Nanobody substitutions against a bacterial Rieske domain

The target was a bacterial Rieske domain-containing protein, possibly represented here by a single domain.

Target sequence: MTGPQFAAPLDVLVEGTATAVTVDGVDVALVREGDAVYAIRDECSHAAIPLSEGEVEGCEIECWLHGSRFDARTGKPLNLPATEAVPTYPTTITDGRVLVDVSAPTRS

The binder was a 118-residue nanobody (VHH), numbered sequentially along its chain rather than by an antibody scheme.

Starting binder sequence: QVQLQESGGGLVQPGGSLRLSCAASGSNVIIYFMGWYRQVPGKERELVATIDRKGRINFADSARGRFTISRGNAKNTVYLQMNNLKPEDTAVYYCWSLFRLDGTYDTWGQGTQVTVSS

Here is the predicted structure of the unmutated complex.
Amino acid sequence: MTGPQFAAPLDVLVEGTATAVTVDGVDVALVREGDAVYAIRDECSHAAIPLSEGEVEGCEIECWLHGSRFDARTGKPLNLPATEAVPTYPTTITDGRVLVDVSAPTRS
Amino acid sequence: QVQLQESGGGLVQPGGSLRLSCAASGSNVIIYFMGWYRQVPGKERELVATIDRKGRINFADSARGRFTISRGNAKNTVYLQMNNLKPEDTAVYYCWSLFRLDGTYDTWGQGTQVTVSS
Repeated sequence: MTGPQFAAPLDVLVEGTATAVTVDGVDVALVREGDAVYAIRDECSHAAIPLSEGEVEGCEIECWLHGSRFDARTGKPLNLPATEAVPTYPTTITDGRVLVDVSAPTRS
Repeated sequence: QVQLQESGGGLVQPGGSLRLSCAASGSNVIIYFMGWYRQVPGKERELVATIDRKGRINFADSARGRFTISRGNAKNTVYLQMNNLKPEDTAVYYCWSLFRLDGTYDTWGQGTQVTVSS
């Protein structure tokens, strides 16, 4: 299915914590910063582990295995050893519900 | 599909306590969150507390310090312990769950009335 699909209510997303959900068969980590929500593929580009298990500060997620941080807004790695971006997805918020469009990944 | 069955509501005096329970049933689902919302007539339903798969807990400010949320060992049951109840806590309390089937969905219980009478 194309287009935005329901991922989670906004009010259950806590700053400083990534939330793992699945949208249309794609595992997604949701990161909340204020009233903004970012959606990033829930798998580190360097290792096959969920990014949602990592520490979050602002819009940055740290992969717990090797310590690479990723900008959840863009998917870009901020430090080694990761060198490849992780896909991110457009989000919208309607009536307090977060929707994610996994069919339209952003380019790294 | 997930179905939620609530229990534990009722009438209590101010300062009293109640424990709500909610049991989730369904096959081939992964439950991401369970929790409680409440609704006072004429107002929007508001978050009270949630617990996720990893045991991380979130409370609304109005509940922090007075309520606790826990998960039973059966994994599909959640409890809301409400202490030091005030008349302002009078509402219909709804169990809520976010779950995965072929996509992500949420569902609500039927609601249980909590009345705190002075």

The site lay mainly near the target's N-terminus, on the strands F6–P9 and T19–V23 and the short helix and loop between them. It offered nonpolar side chains such as F6, P9, V12 and V21, with the charged D11 and R97 alongside. The starting binder met it with all three CDRs and with framework residues Y37 and L47.

All structures and binding effects described here came from computed predictions, not from measurements. Each mutant was built on the best design so far, called the current lead, and compared with it.

Mutant 1. With R56Q in CDR2, the binder was predicted to bind the target worse. R56 had rested against target T17 and hydrogen-bonded to the backbone of A18. Glutamine kept the T17 contact and added a hydrogen bond there, but no longer bonded to A18, perhaps because it is shorter. Binder R100 also lost its hydrogen bond to target T22. The starting design remained the lead.

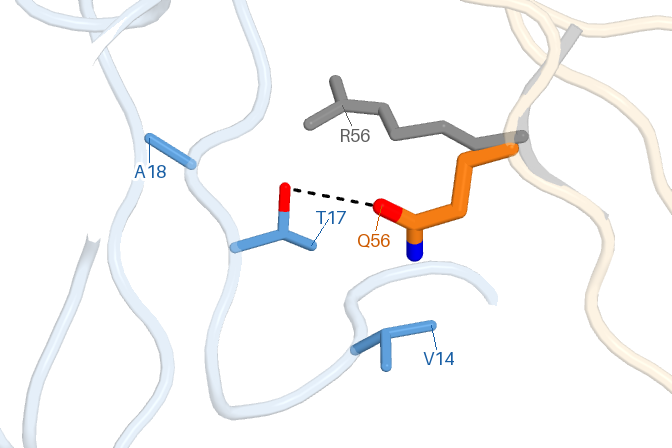
R56Q beside target V14, T17 and A18, with the old side chain in gray, the new one in orange and target residues in blue. In every panel, a dashed line is a polar contact in that particular model; the text goes by what most predictions agree on, which may be fewer bonds.

Mutant 2. Y32L, in CDR1, was predicted to come out ahead of the current lead. Tyrosine had lain against target V21 and hydrogen-bonded to T22, including its backbone. Leucine kept only the nonpolar V21 contact, and the hydrogen bonds from binder R56 to target A18 and binder R100 to target T22 also disappeared. Leucine suits a valine neighbor, but these losses left the gain unexplained. Y32L was carried forward.

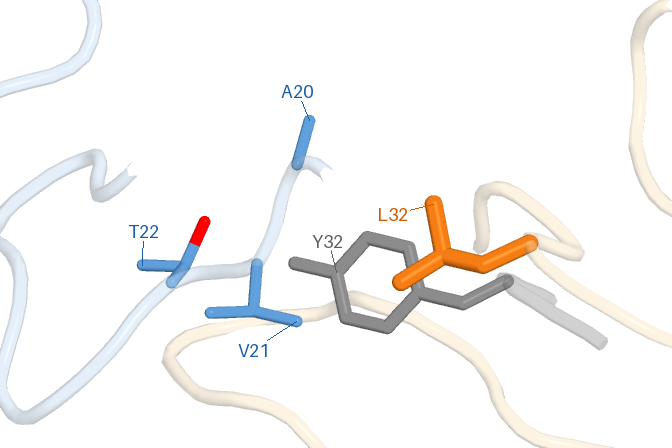
Y32L beside target A20, V21 and T22.

Mutant 3. When T104Y was applied to CDR3, predicted binding went down sharply. T104 had sat against target V21, paired its main chain with that of T22, and made a further hydrogen bond to the T22 backbone. With tyrosine, the binder could not be placed on the target with confidence. Backbone pairing holds chains close together, so the aromatic ring probably lacked room. The lead was unchanged.

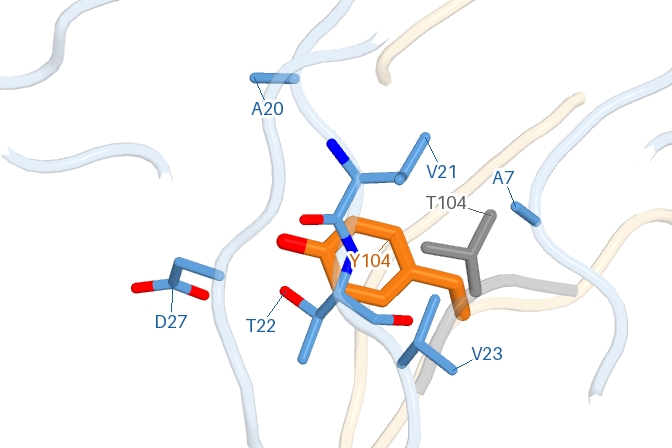
T104Y laid onto the earlier design's pose, near target A7, A20, V21 and T22.

Mutant 4. With R100L and T104Y together in CDR3, the binder was expected to bind far worse. In the lead, both positions had touched target T22, R100 by packing and T104 by hydrogen bonding. The mutant gave no reliable model of the complex and was dropped. T104Y had done the same alone, so little could be learned about leucine at 100.

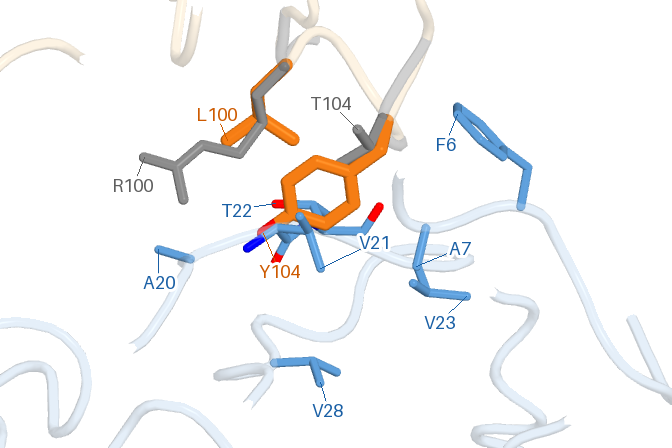
R100L and T104Y laid onto the earlier design's pose, near target F6, A7, V21 and T22.

Mutant 5. N58H in CDR2 with W96D in CDR3 was predicted to finish far behind the current lead. N58 had touched target V14 and hydrogen-bonded to the D11 backbone, while W96 had covered P9 and V12. The mutant's position on the target was uncertain, and it was not kept. A small acid would plausibly cover that nonpolar patch poorly, although the histidine may also have contributed.

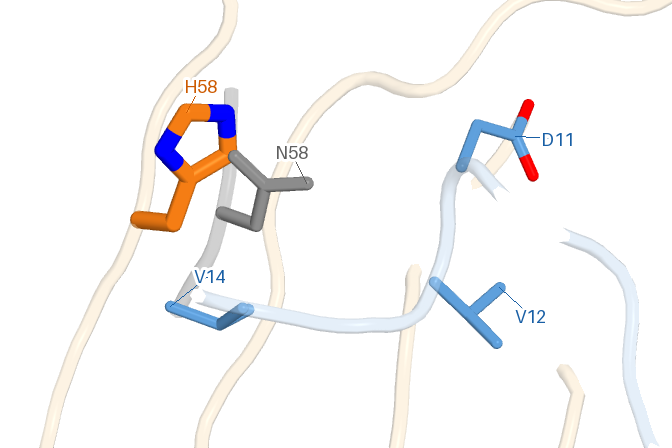
N58H beside target D11, V12 and V14.

Mutant 6. Applying L98N and Y105L to CDR3 lowered predicted binding steeply. L98 had nestled against target F6 and A8, whereas Y105 had only grazed F6. No dependable binding arrangement emerged, and the lead stood. A polar amide facing nonpolar side chains was the more obvious suspect, but neither substitution was tried alone.

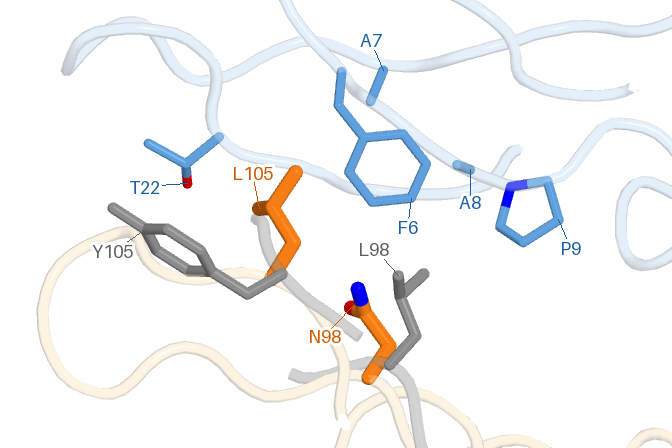
L98N and Y105L laid onto the earlier design's pose, near target F6, A7, A8 and P9.

Mutant 7. With R100K and T104V, the binder was predicted to bind much worse. The contacts of R100 and T104 along target V21 and T22 gave way to an uncertain placement, and the mutant was discarded. Lysine keeps arginine's charge, and valine is about threonine's size but lacks its hydroxyl. Bulk was therefore an unlikely cause. The hydroxyl may have mattered, though an effect of R100K could not be excluded.

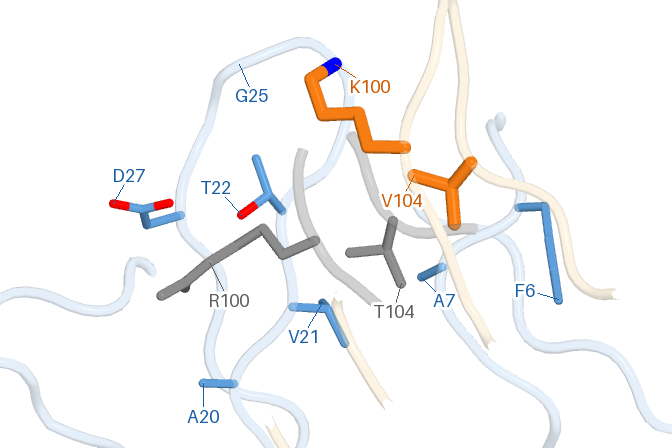
R100K and T104V near target A7, V21, T22 and D27.

Mutant 8. K54L in CDR2 with Y105E in CDR3 came out behind the current lead in the prediction. K54 had brushed target S52 and E53, and leucine brushed only E53. Position 105 stayed marginally in touch with F6. Binder R56 regained its bond to target A18, while binder T104 lost contact with V21. Removing a positive charge near E53 or adding an acid near F6 could each have been unfavorable. Neither substitution was kept.

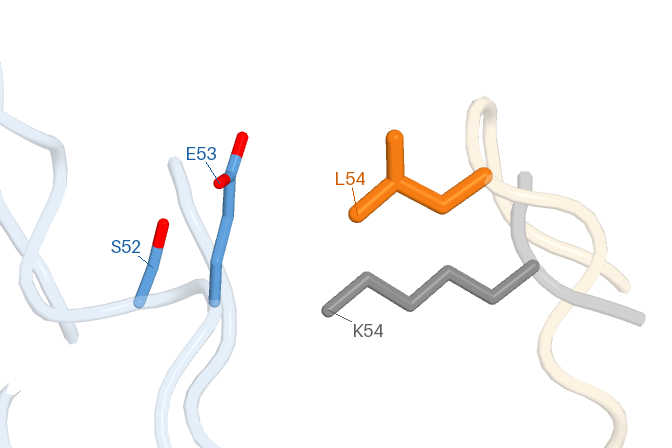
K54L beside target S52 and E53.

Mutant 9. When G103R was applied to CDR3, predicted binding stayed about flat. Glycine had scarcely touched target T22, whereas arginine reached out to hydrogen-bond with Q5. Binder R56 and R100 recovered their bonds to target A18 and T22, but binder T104 lost its V21 contact. The position accepted a large side chain, yet the extra hydrogen bonds brought no clear benefit, and the lead was retained.

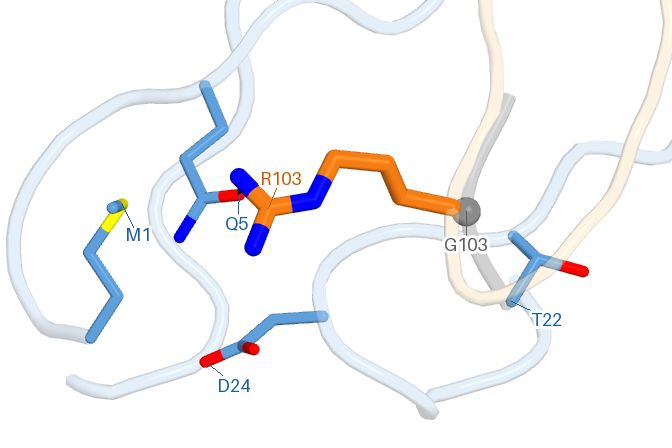
G103R near target M1, Q5, T22 and D24.

Mutant 10. With T104S and Y105E, the binder was expected to bind less well. Serine preserved threonine's hydrogen bonds to the target T22 backbone and leaned on A7 instead of V21. Position 105 again only skimmed F6, and binder R100 regained its bond to T22. Y105E, shared with mutant 8, was a possible cause of the decline, though its contacts did not show why. The pair was set aside.

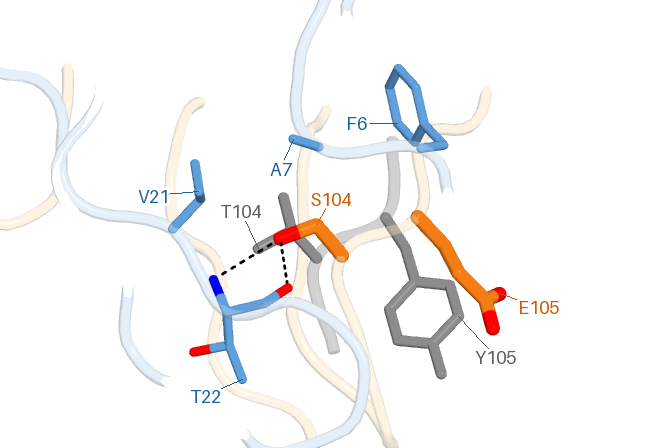
T104S and Y105E near target F6, A7, V21 and T22.

Mutant 11. D102S with T104L, both in CDR3, was predicted to fall far behind the current lead. D102 had made only glancing contact with target T22, D24 and G25, while T104 had been bonded to the T22 backbone. The mutant could not be confidently positioned and was dropped. Leucine is larger than threonine and lacks a hydroxyl, which made it the likelier cause given the other results at 104.

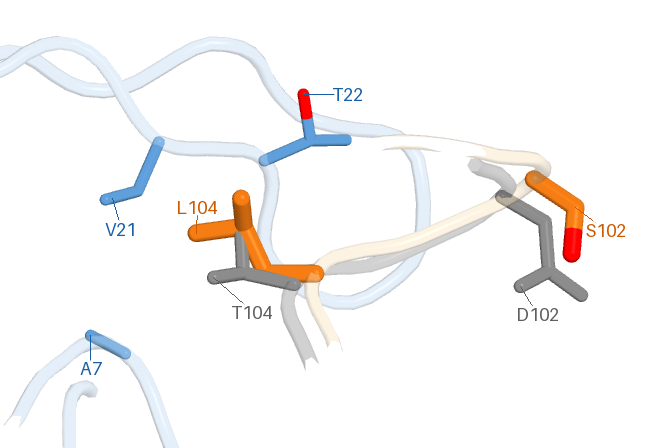
D102S and T104L laid onto the earlier design's pose, near target A7, V21 and T22.

Mutant 12. Applying D102R and T104S raised predicted binding. Where aspartate had hardly touched the target, R102 formed main-chain hydrogen bonds with D24 and G25. S104 kept the T22 bonds and again traded V21 for A7, while binder F33 lost contact with target V12. Replacing an acid with a base near target D24 may have relieved repulsion and let the loop settle closer, although the substitutions' effects were not separated. Both joined Y32L in the new lead.

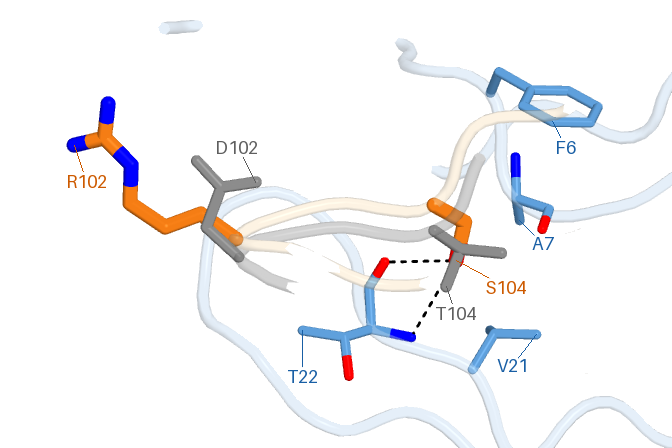
D102R and T104S, with target F6, A7, V21 and T22 drawn.

Mutant 13. With N58A and W96F, the binder was predicted to bind far worse. N58 had rested on target V14, and W96 on P9 and V12. Shrinking both side chains left no trustworthy model of the complex, so the lead stayed. Phenylalanine is aromatic and nonpolar but may have been too small to replace tryptophan, and alanine may have withdrawn support at V14.

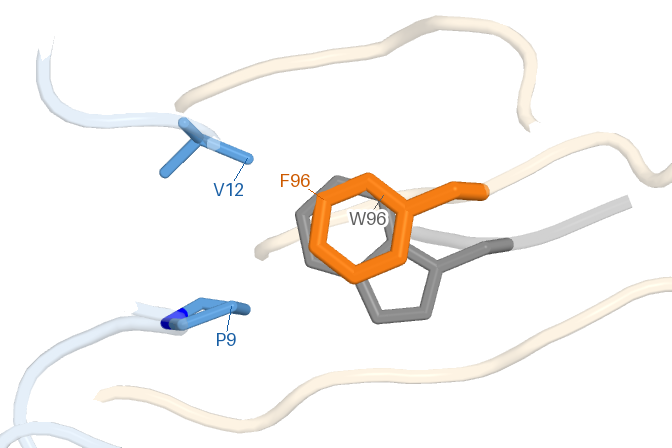
W96F beside target P9 and V12.

Mutant 14. W96Y alone was computed to land far behind the current lead. Tryptophan had spanned target P9 and V12, but tyrosine reached only P9. Binder R102 gained packing and a salt bridge with target D24, which did not compensate. This isolated substitution suggested that the patch needed tryptophan's broad double ring, consistent with the aspartate and phenylalanine mutants. W96 was kept.

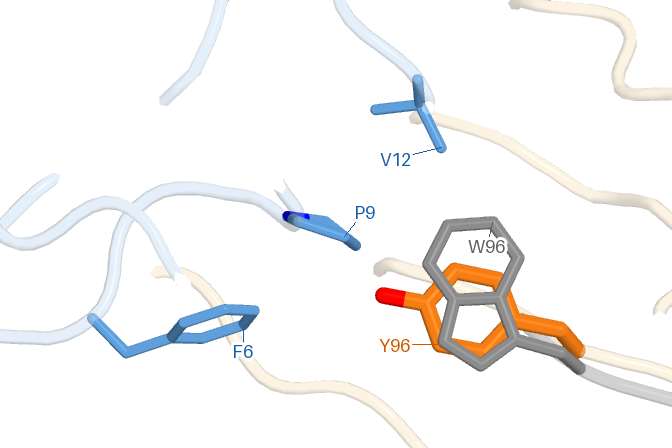
W96Y beside target F6, P9 and V12.

Mutant 15. When F33R in CDR1 and R102K in CDR3 were applied, predicted binding went down. F33 had packed against target T19, which arginine hardly reached. K102 kept the main-chain bond to G25 but lost the one to D24. Elsewhere, binder R56 bonded to the target S52 backbone and binder R100 formed a salt bridge with D27. The losses at either substituted position may have outweighed these gains. The lead was unchanged.

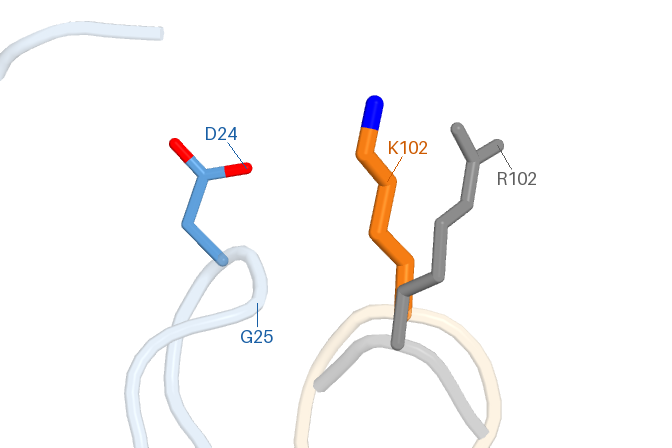
R102K beside target D24 and G25.

Mutant 16. With L32Y and K54R, the binder was predicted to bind better. L32 had by then only loosely touched target A20 and V21, whereas the restored tyrosine packed on both and hydrogen-bonded to T22 again. R54 lay against target E53, which lysine had merely brushed. Binder F33 recovered V12, R100 formed a salt bridge with D27, and R102 bonded to the D24 backbone in place of their main-chain pairing. Since leucine had been favored in mutant 2, either R54 supplied the gain or the preference at 32 depended on the rest of the binder. Both substitutions were kept.

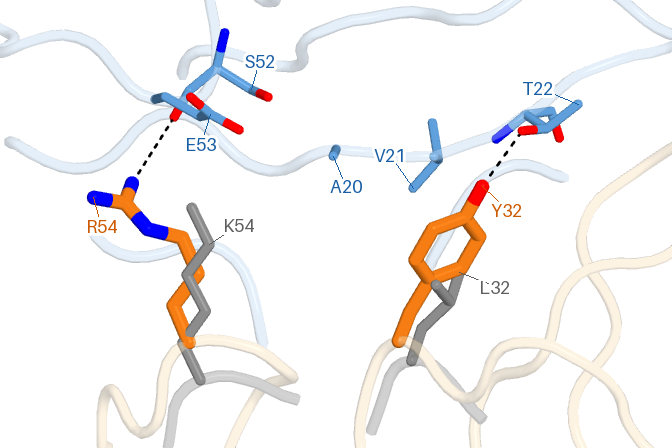
L32Y and K54R near target A20, V21, T22, S52 and E53.

Mutant 16 was the best design overall. It differed from the start by K54R, D102R and T104S, with position 32 back at tyrosine. It was predicted to bind far better than the starting binder, with a confidently modelled interface that also included a salt bridge from binder R102 to target D24.

Final binder sequence: QVQLQESGGGLVQPGGSLRLSCAASGSNVIIYFMGWYRQVPGKERELVATIDRRGRINFADSARGRFTISRGNAKNTVYLQMNNLKPEDTAVYYCWSLFRLRGSYDTWGQGTQVTVSS

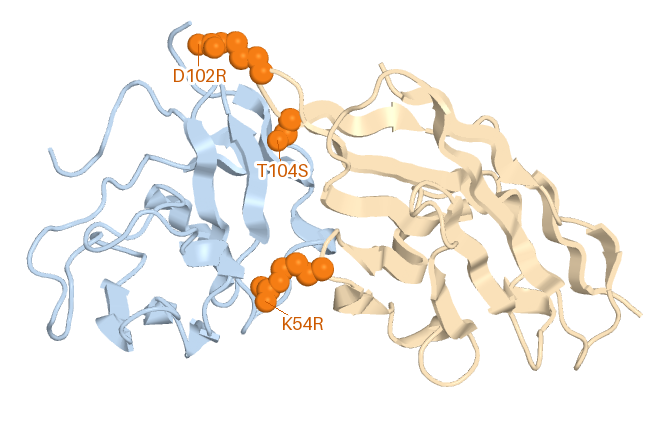
The whole final complex, with the target in pale blue, the binder in pale orange and side chains that differ from the start as orange spheres.

For this target, the predictions favored nonpolar cover of the N-terminal patch: binder W96 over target P9 and V12 and, less certainly, L98 on F6 and A8 and F33 on V12 and T19. They also favored a small hydroxyl-bearing residue, serine or threonine, at binder 104, where the chain paired with target T22. Position 32 accepted leucine or tyrosine beside target V21.

Around this core, the best model placed binder arginines at 54, 100 and 102 against target E53, D27 and D24, though none was shown to help alone. It retained binder R56 at target T17 and A18, where glutamine had fared worse. Binder Y37 and L47 at target D11, and binder D106 at target R97, persisted but were never varied.

The predictions argued most strongly against replacing W96 or putting a bulky or purely nonpolar side chain at 104. Glutamate at 105 was also suspect, and added hydrogen bonds or salt bridges did not by themselves signal better predicted binding.